# Fitting a nanobody to a helix-turn-helix DNA binding domain protein

How do you grip a surface where greasy side chains, charged groups and exposed backbone lie side by side? Hydrophobic patches call for a close fit, while polar groups need partners to replace the water they lose. A 124-residue nanobody faces this problem on our target, a helix-turn-helix DNA binding domain protein. All structures and binding changes here are computed by a structure prediction model, not measured.

Target: MTTATEPKDHGVFVKTTESKRGRWLSPNGLNGLRIHALRYTEADAHRVAKSIIDDPRNRQVRGAEARPLR

Starting nanobody: QVQLVESGGGLVQAGGSLTLSCVASGRTFGVRTEGWFRQAPGKEREFVAAISLIDGSTNYADSVKGRFTISRDDAKNTVYLQMNSLKPEETAVYYCAASHQVEPPTRAEEYDYWGQGTQVTVSS

This is the structural model for those sequences.
């Protein structure tokens, strides 16, 4: 049995045309409160952020990035 | 806030084929994995297959490998389960499920949203 997996200590922060300061990717969409952010490993948060930027259906997205939650 | 609707269930004879569909709607922005579970009467819900919506990677239960194929159509927000060479013991309610996790989980408690289920009956 391996030891620990990577900690889920990152979220994905998304800036849109309607929210220039950005909000956290959360279960119900985007939310300003960090406590509601979906938790990912650092590597997964980067992959999710890239998938959000690369999806042409996300017309209002101006940026997405992985950020530490702590 | 995410609704999942399954379709395509029905009665099929053993050895036959059936395709299930799962249409996702609502606030799907954070959904990163979709999968299928099934539950036969008197049994626990069991994992069947899952697909990552990020990179298309798949995970299958050993009992269905080589016979079932999971796929997706992003434009329609639809995931499909092609089931070939069906066996009577695969009679069950099949549930679509969705998760925020990137790597397709195999445990039901890792899935955040569930459909109502569609009945598949395989007659001998």
């Amino acid at each position: 049995m391996t030891t620990a997996t990577e900690p889920k200590d990152h979220g994905v922060f998304v800036k849109t045309t309607e929210s220039k300061r950005g909000r956290w990717l959360s279960p119900n969409g985007l939310n300003g409160l960090r406590i509601h952010a979906l938790r990912y490993t650092e590597a997964d948060a980067h992959r999710v952020a890239k998938s959000i930027i690369d999806d042409p259906r996300n017309r209002q997205v101006r940026g997405a990035e992985a950020r530490p939650l702590r | 806030q995410v609704q999942l609707v399954e379709s395509g269930g029905g009665l099929v004879q053993a050895g036959g084929s059936l395709t299930l569909s799962c249409v996702a709607s609502g606030r799907t922005f954070g959904v990163r994995t979709e999968g299928w579970f099934r539950q036969a009467p008197g049994k626990e819900r069991e994992f069947v297959a899952a697909i990552s919506l990020i990179d298309g990677s798949t995970n299958y239960a050993d009992s269905v490998k080589g016979r079932f194929t999971i796929s997706r159509d992003d434009a329609k927000n639809t995931v499909y389960l092609q089931m070939n060479s069906l066996k009577p013991e695969e009679t069950a309610v099949y549930y679509c499920a969705a998760s925020h996790q990137v790597e397709p989980p195999t445990r039901a408690e890792e899935y955040d949203y569930w459909g109502q289920g569609t009945q598949v009956t395989v007659s001998s």

Numbering runs sequentially along each chain, not by an antibody scheme. The nanobody's binding loops, CDR1 to CDR3, meet a helical stretch of the target (D44 to I52), a strand at L25 and nearby loops. Each round mutates the nanobody's baseline, the best design so far.

## Round 1: Q101Y

Does CDR3 have a use for an aromatic ring here? Q101Y is predicted to bind worse. The glutamine only grazes target K8, and with tyrosine the model cannot place the nanobody reliably, so the cause stays unclear.

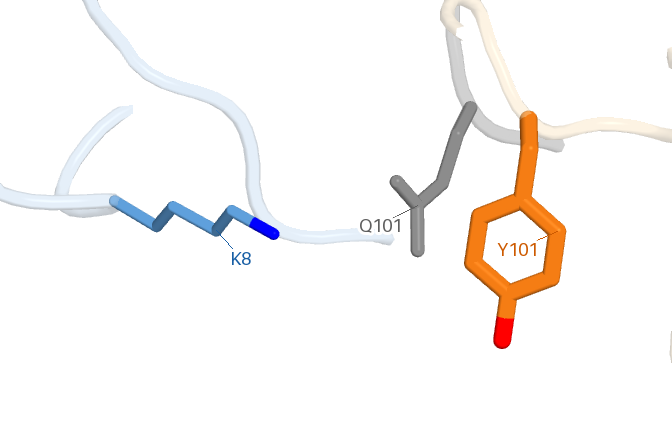
Q101Y near target K8, with the old side chain gray, the new one orange and target residues blue. In every panel, a dashed line is a polar contact in that particular model; the text counts only contacts that most of the models share.

## Round 2: F29W/V102I

What if two hydrophobic side chains grow? F29W/V102I comes out behind in the prediction. In CDR1, F29 nestles among target V14, L25, L30, I52, N58 and V61, while V102 in CDR3 rests against target Y40 and D44. The mutant has no dependable pose. Crowding is plausible, but neither mutation can be singled out.

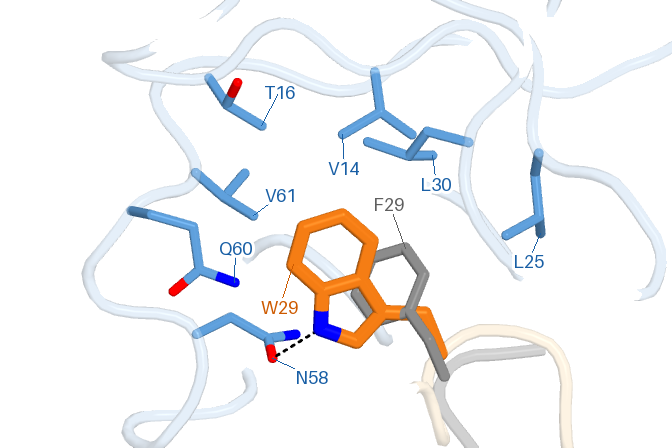
F29W among target V14, L25, L30, N58 and V61.

## Round 3: V102L

How does leucine alone fare at 102? The calculation disfavors V102L. Valine's fit against target Y40 and D44 gives way to an uncertain binding mode, hinting that a longer side chain is awkward here.

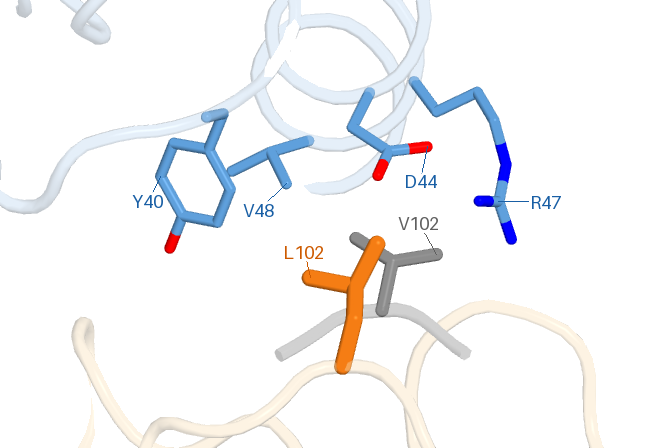
V102L beside target Y40, D44, R47 and V48.

## Round 4: F29L/G30N

What about trading a ring for leucine and adding an amide next door? With F29L/G30N, computed binding goes up, and the pair enters the baseline.

L29 covers less than phenylalanine did but retains target L30 and I52. Where G30 hardly reached the target, N30 leans on L25 and hydrogen-bonds to the backbone of target S26 and P27. Nanobody R32 also gains a hydrogen bond to target S51. The backbone bonds may explain the gain, though this round cannot divide the credit.

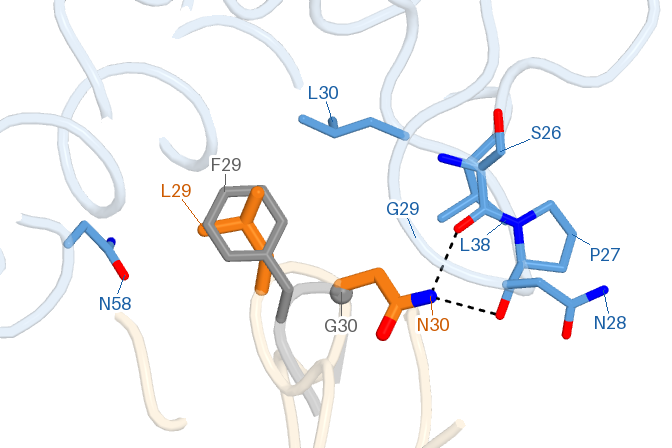
F29L/G30N with target S26, P27, L30 and their neighbors.

## Round 5: N30W/H100W

Is there room for tryptophans in CDR1 and CDR3? N30W/H100W is expected to be a weaker binder. W30 touches target L25, G29 and L30 but lacks asparagine's backbone bonds. W100 keeps histidine's contact with target P27 and L38 but loses the backbone hydrogen bond to Y40. The added bulk apparently fails to repay those losses.

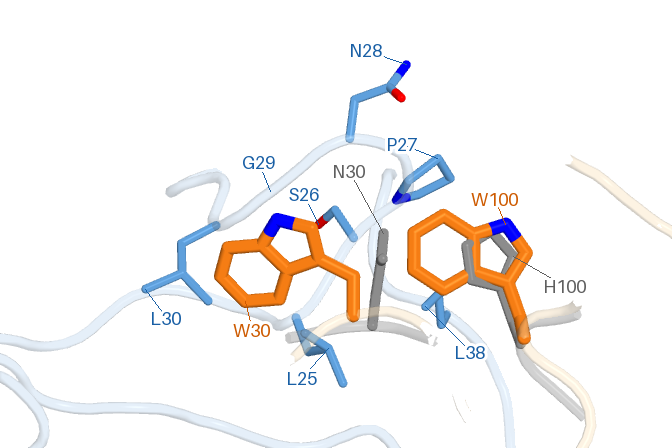
N30W/H100W around target L25 to L30 and L38.

## Round 6: R32Y

Does CDR1 need its charge at 32? R32Y is favored by the calculation and becomes the baseline. Tyrosine keeps arginine's contact with target V48 and gives up the bond to S51. Elsewhere, nanobody I54 touches target S51 and Q101 hydrogen-bonds to target K8. An uncharged side chain plausibly makes a better neighbor for the greasy V48.

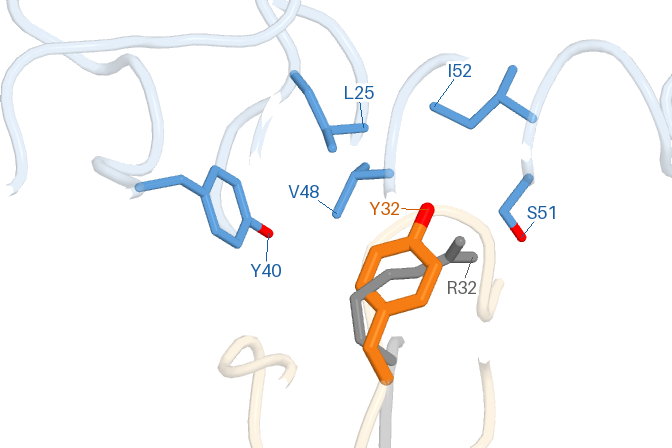
R32Y near target V48, S51 and I52.

## Round 7: L29A/N30Y/I54L/Q101E

What happens when all three loops change? L29A/N30Y/I54L/Q101E is predicted to bind far worse, with no reliable pose. The mutations disturb L29's hydrophobic contacts, N30's backbone bonds, I54's seat on target R47, V48 and S51, and Q101's bond to target K8. No single culprit can be named.

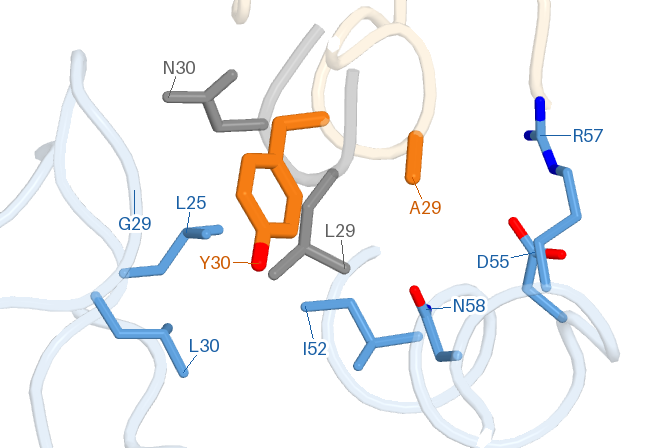
L29A and N30Y near target L25, G29, L30 and I52.

## Round 8: Q101E

And the glutamate by itself? Q101E leaves computed binding about the same, so glutamine stays. The hydrogen bond to target K8 becomes a salt bridge, whose attraction may be offset by the cost of drawing charges out of water.

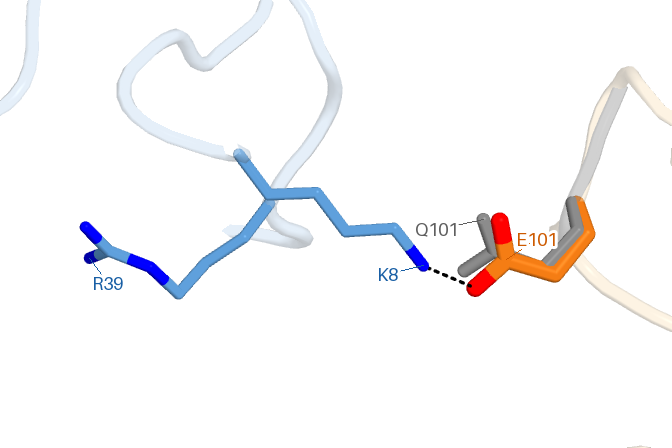
Q101E with target K8 and R39.

## Round 9: L29M/N30Y/Y32K/D55N

Can CDR1 be reworked while CDR2 loses a charge? L29M/N30Y/Y32K/D55N comes out far behind in the prediction, and the model settles on no convincing complex. The set replaces N30's bonding amide, puts a charge back at the position facing target V48, and removes nanobody D55's salt bridge with target R47. Their separate effects are unknown.

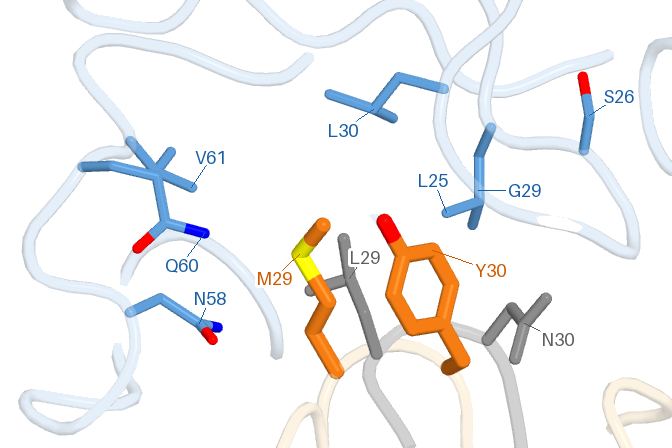
L29M and N30Y near target L25, S26, L30 and N58.

## Round 10: V102L

Does leucine behave differently on the updated baseline? Computed binding goes down sharply with V102L. Leucine reaches past target Y40 and D44 to R47 and V48, while nanobody Q101 loses its bond to target K8. The extra reach may push CDR3 out of place, so more contact need not mean a better fit.

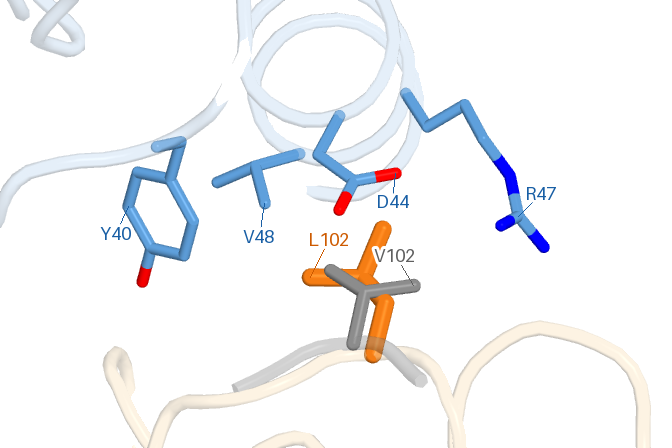
V102L with target Y40, D44, R47 and V48.

## Round 11: N30F

Could a phenyl ring replace CDR1's amide? N30F is strongly disfavored by the calculation. Phenylalanine still touches target L25, but its ring cannot hydrogen-bond to the backbone of S26 and P27, probably leaving those polar groups without a partner.

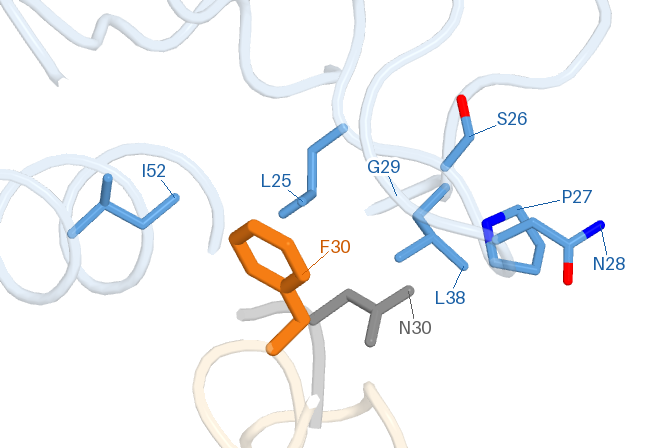
N30F beside target L25, S26 and P27.

## Round 12: N30S

What about a small hydroxyl instead? N30S is predicted to bind about as well, and the baseline keeps asparagine. Serine preserves both the contact with target L25 and the bonds to S26 and P27, suggesting that a compact hydrogen-bonding group is what counts.

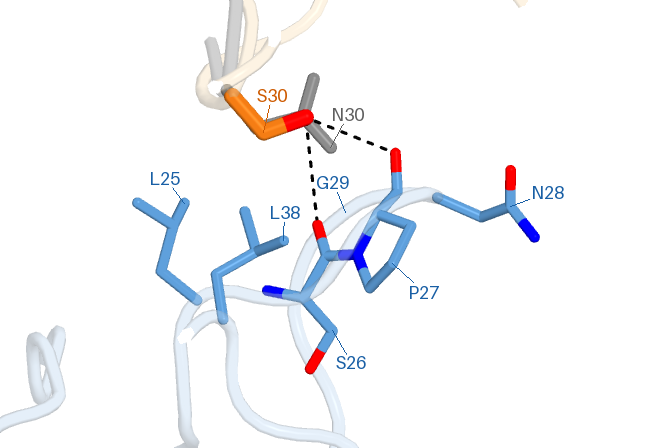
N30S next to target L25, S26 and P27.

## Round 13: Y32M

How does a flexible side chain compare with the ring at 32? Y32M comes out ahead in the prediction and is carried forward. Methionine touches target V48 as tyrosine did, while the nanobody's I54 loses V48 and its Q101 loses K8. Methionine may mold to the helix more easily, but the contacts do not explain the gain.

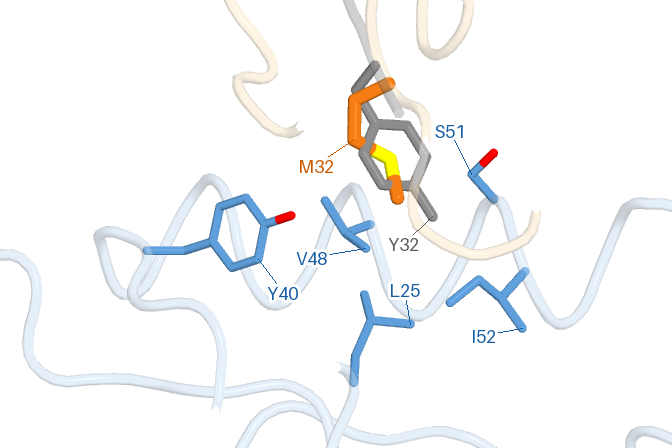
Y32M near target V48, S51 and I52.

## Round 14: N30G

What if position 30 returns to glycine? N30G is expected to be a weaker binder. Glycine merely brushes target L25 and Y40, and the bonds to S26 and P27 vanish. A salt bridge from nanobody E103 to target R47 does not compensate. This supports a role for asparagine in the gain of round 4.

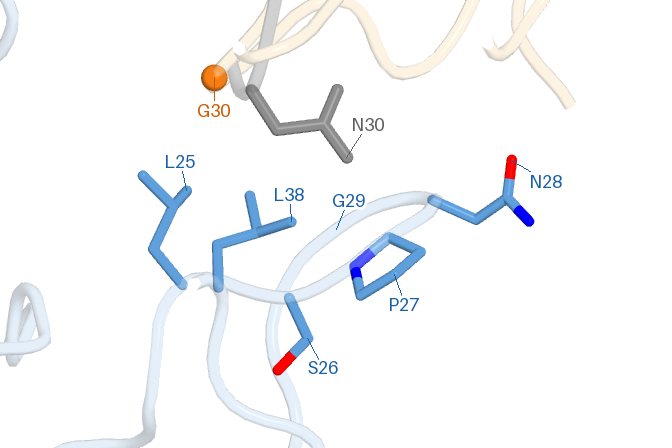
N30G by target L25, S26 and P27.

## Round 15: L29G

Can its neighbor do without a side chain? L29G is predicted to bind far worse. Leucine sits among target L25, L30, I52 and N58, and without it the pose becomes uncertain. Glycine probably leaves that hydrophobic patch uncovered and may loosen CDR1.

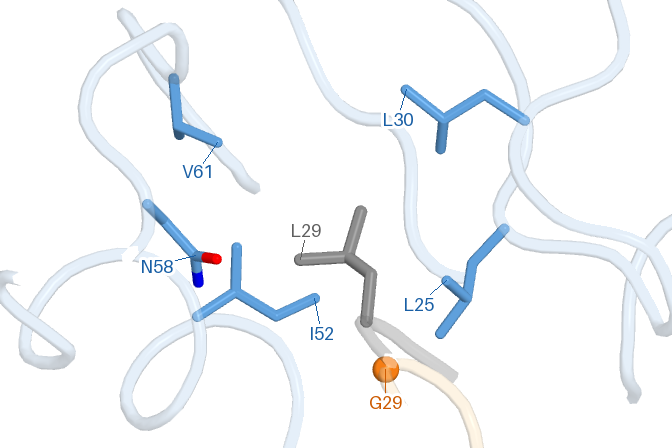
L29G amid target L25, L30, I52, N58 and V61.

## Round 16: I54V

Does one carbon fewer matter in CDR2? I54V is favored by the calculation and joins the baseline. Isoleucine by now touches only target R47, whereas valine meets both R47 and S51. The shorter branch may let the loop settle closer to the helix.

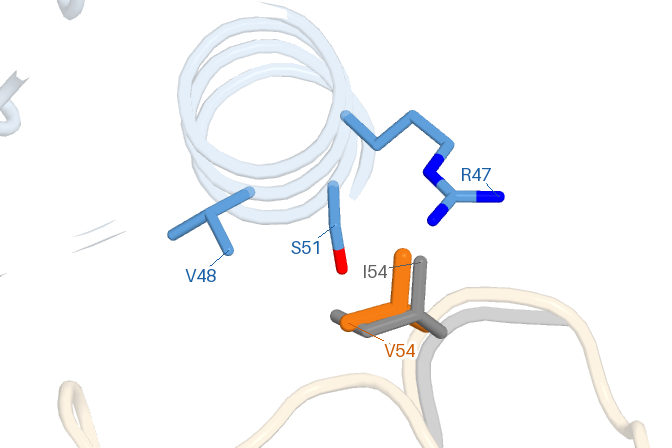
I54V against target R47, V48 and S51.

## Round 17: T33S/D55T/D112N/Y113F

What comes of removing two negative charges and making two small trims? Computed binding goes up with T33S/D55T/D112N/Y113F, and all four are kept.

In CDR2, T55 only skims target R47, where aspartate made a salt bridge. In CDR3, F113 loses tyrosine's hydrogen bond to the backbone of target P27. Positions 33 and 112 make no lasting contact before or after. The contacts leave this gain unexplained, and no one mutation can claim it.

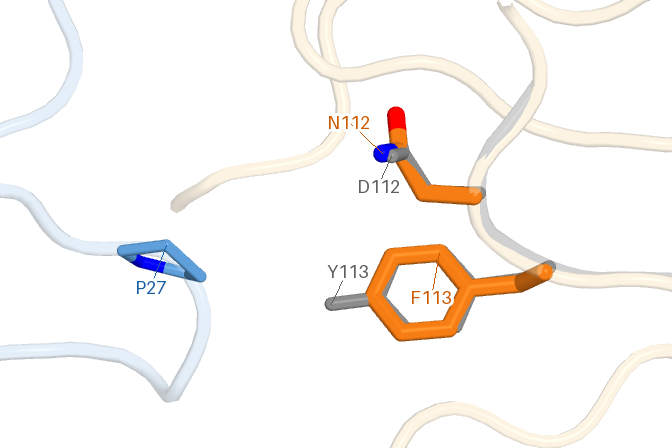
Y113F and D112N, shown with target P27.

## Round 18: V102E

Would an acid suit position 102? V102E comes out far behind in the prediction. Glutamate forms a salt bridge with target R47, but gives up valine's snug contact with Y40 and brings its negative charge close to target D44. Repulsion and lost packing likely outweigh the new bond.

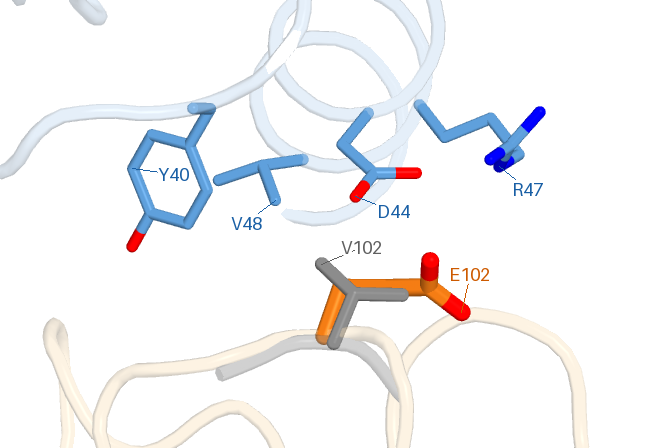
V102E among target Y40, D44, R47 and V48.

## What this target wants

The best design is the baseline from round 17. It carries F29L/G30N/R32M/T33S/I54V/D55T/D112N/Y113F, has a confidently modelled interface and is predicted to bind far better than the start.

Final nanobody: QVQLVESGGGLVQAGGSLTLSCVASGRTLNVMSEGWFRQAPGKEREFVAAISLVTGSTNYADSVKGRFTISRDDAKNTVYLQMNSLKPEETAVYYCAASHQVEPPTRAEEYNFWGQGTQVTVSS

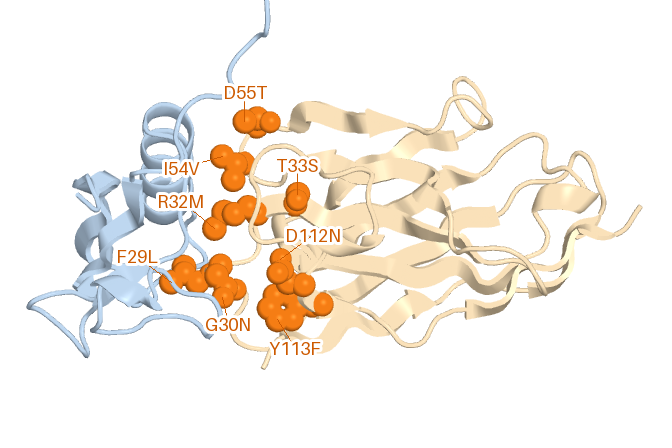
The final complex, with the target pale blue, the nanobody pale orange and side chains that differ from the start as orange spheres.

In CDR1, the predictions favor a hydrophobic side chain such as leucine at 29, covering target L25, L30 and I52. Position 30 needs a small polar one, asparagine or serine, to bond with the backbone of target S26 and P27. At 32, methionine does best against target V48, followed by tyrosine and then arginine.

Compact valines are favored at 54, against target R47 and S51, and at 102, against target Y40 and D44. Nanobody H100 holds target P27, L38 and Y40, while framework D74 and N77 hydrogen-bond to target R57. These persist from the start, though none was tested alone.

The predictions argue against glycine at 29 or 30, aromatic rings at 30, tyrosine at 101, and leucine or glutamate at 102. New salt bridges bring no computed gain in these rounds, so put close hydrophobic fit and the hydrogen bonds from position 30 first.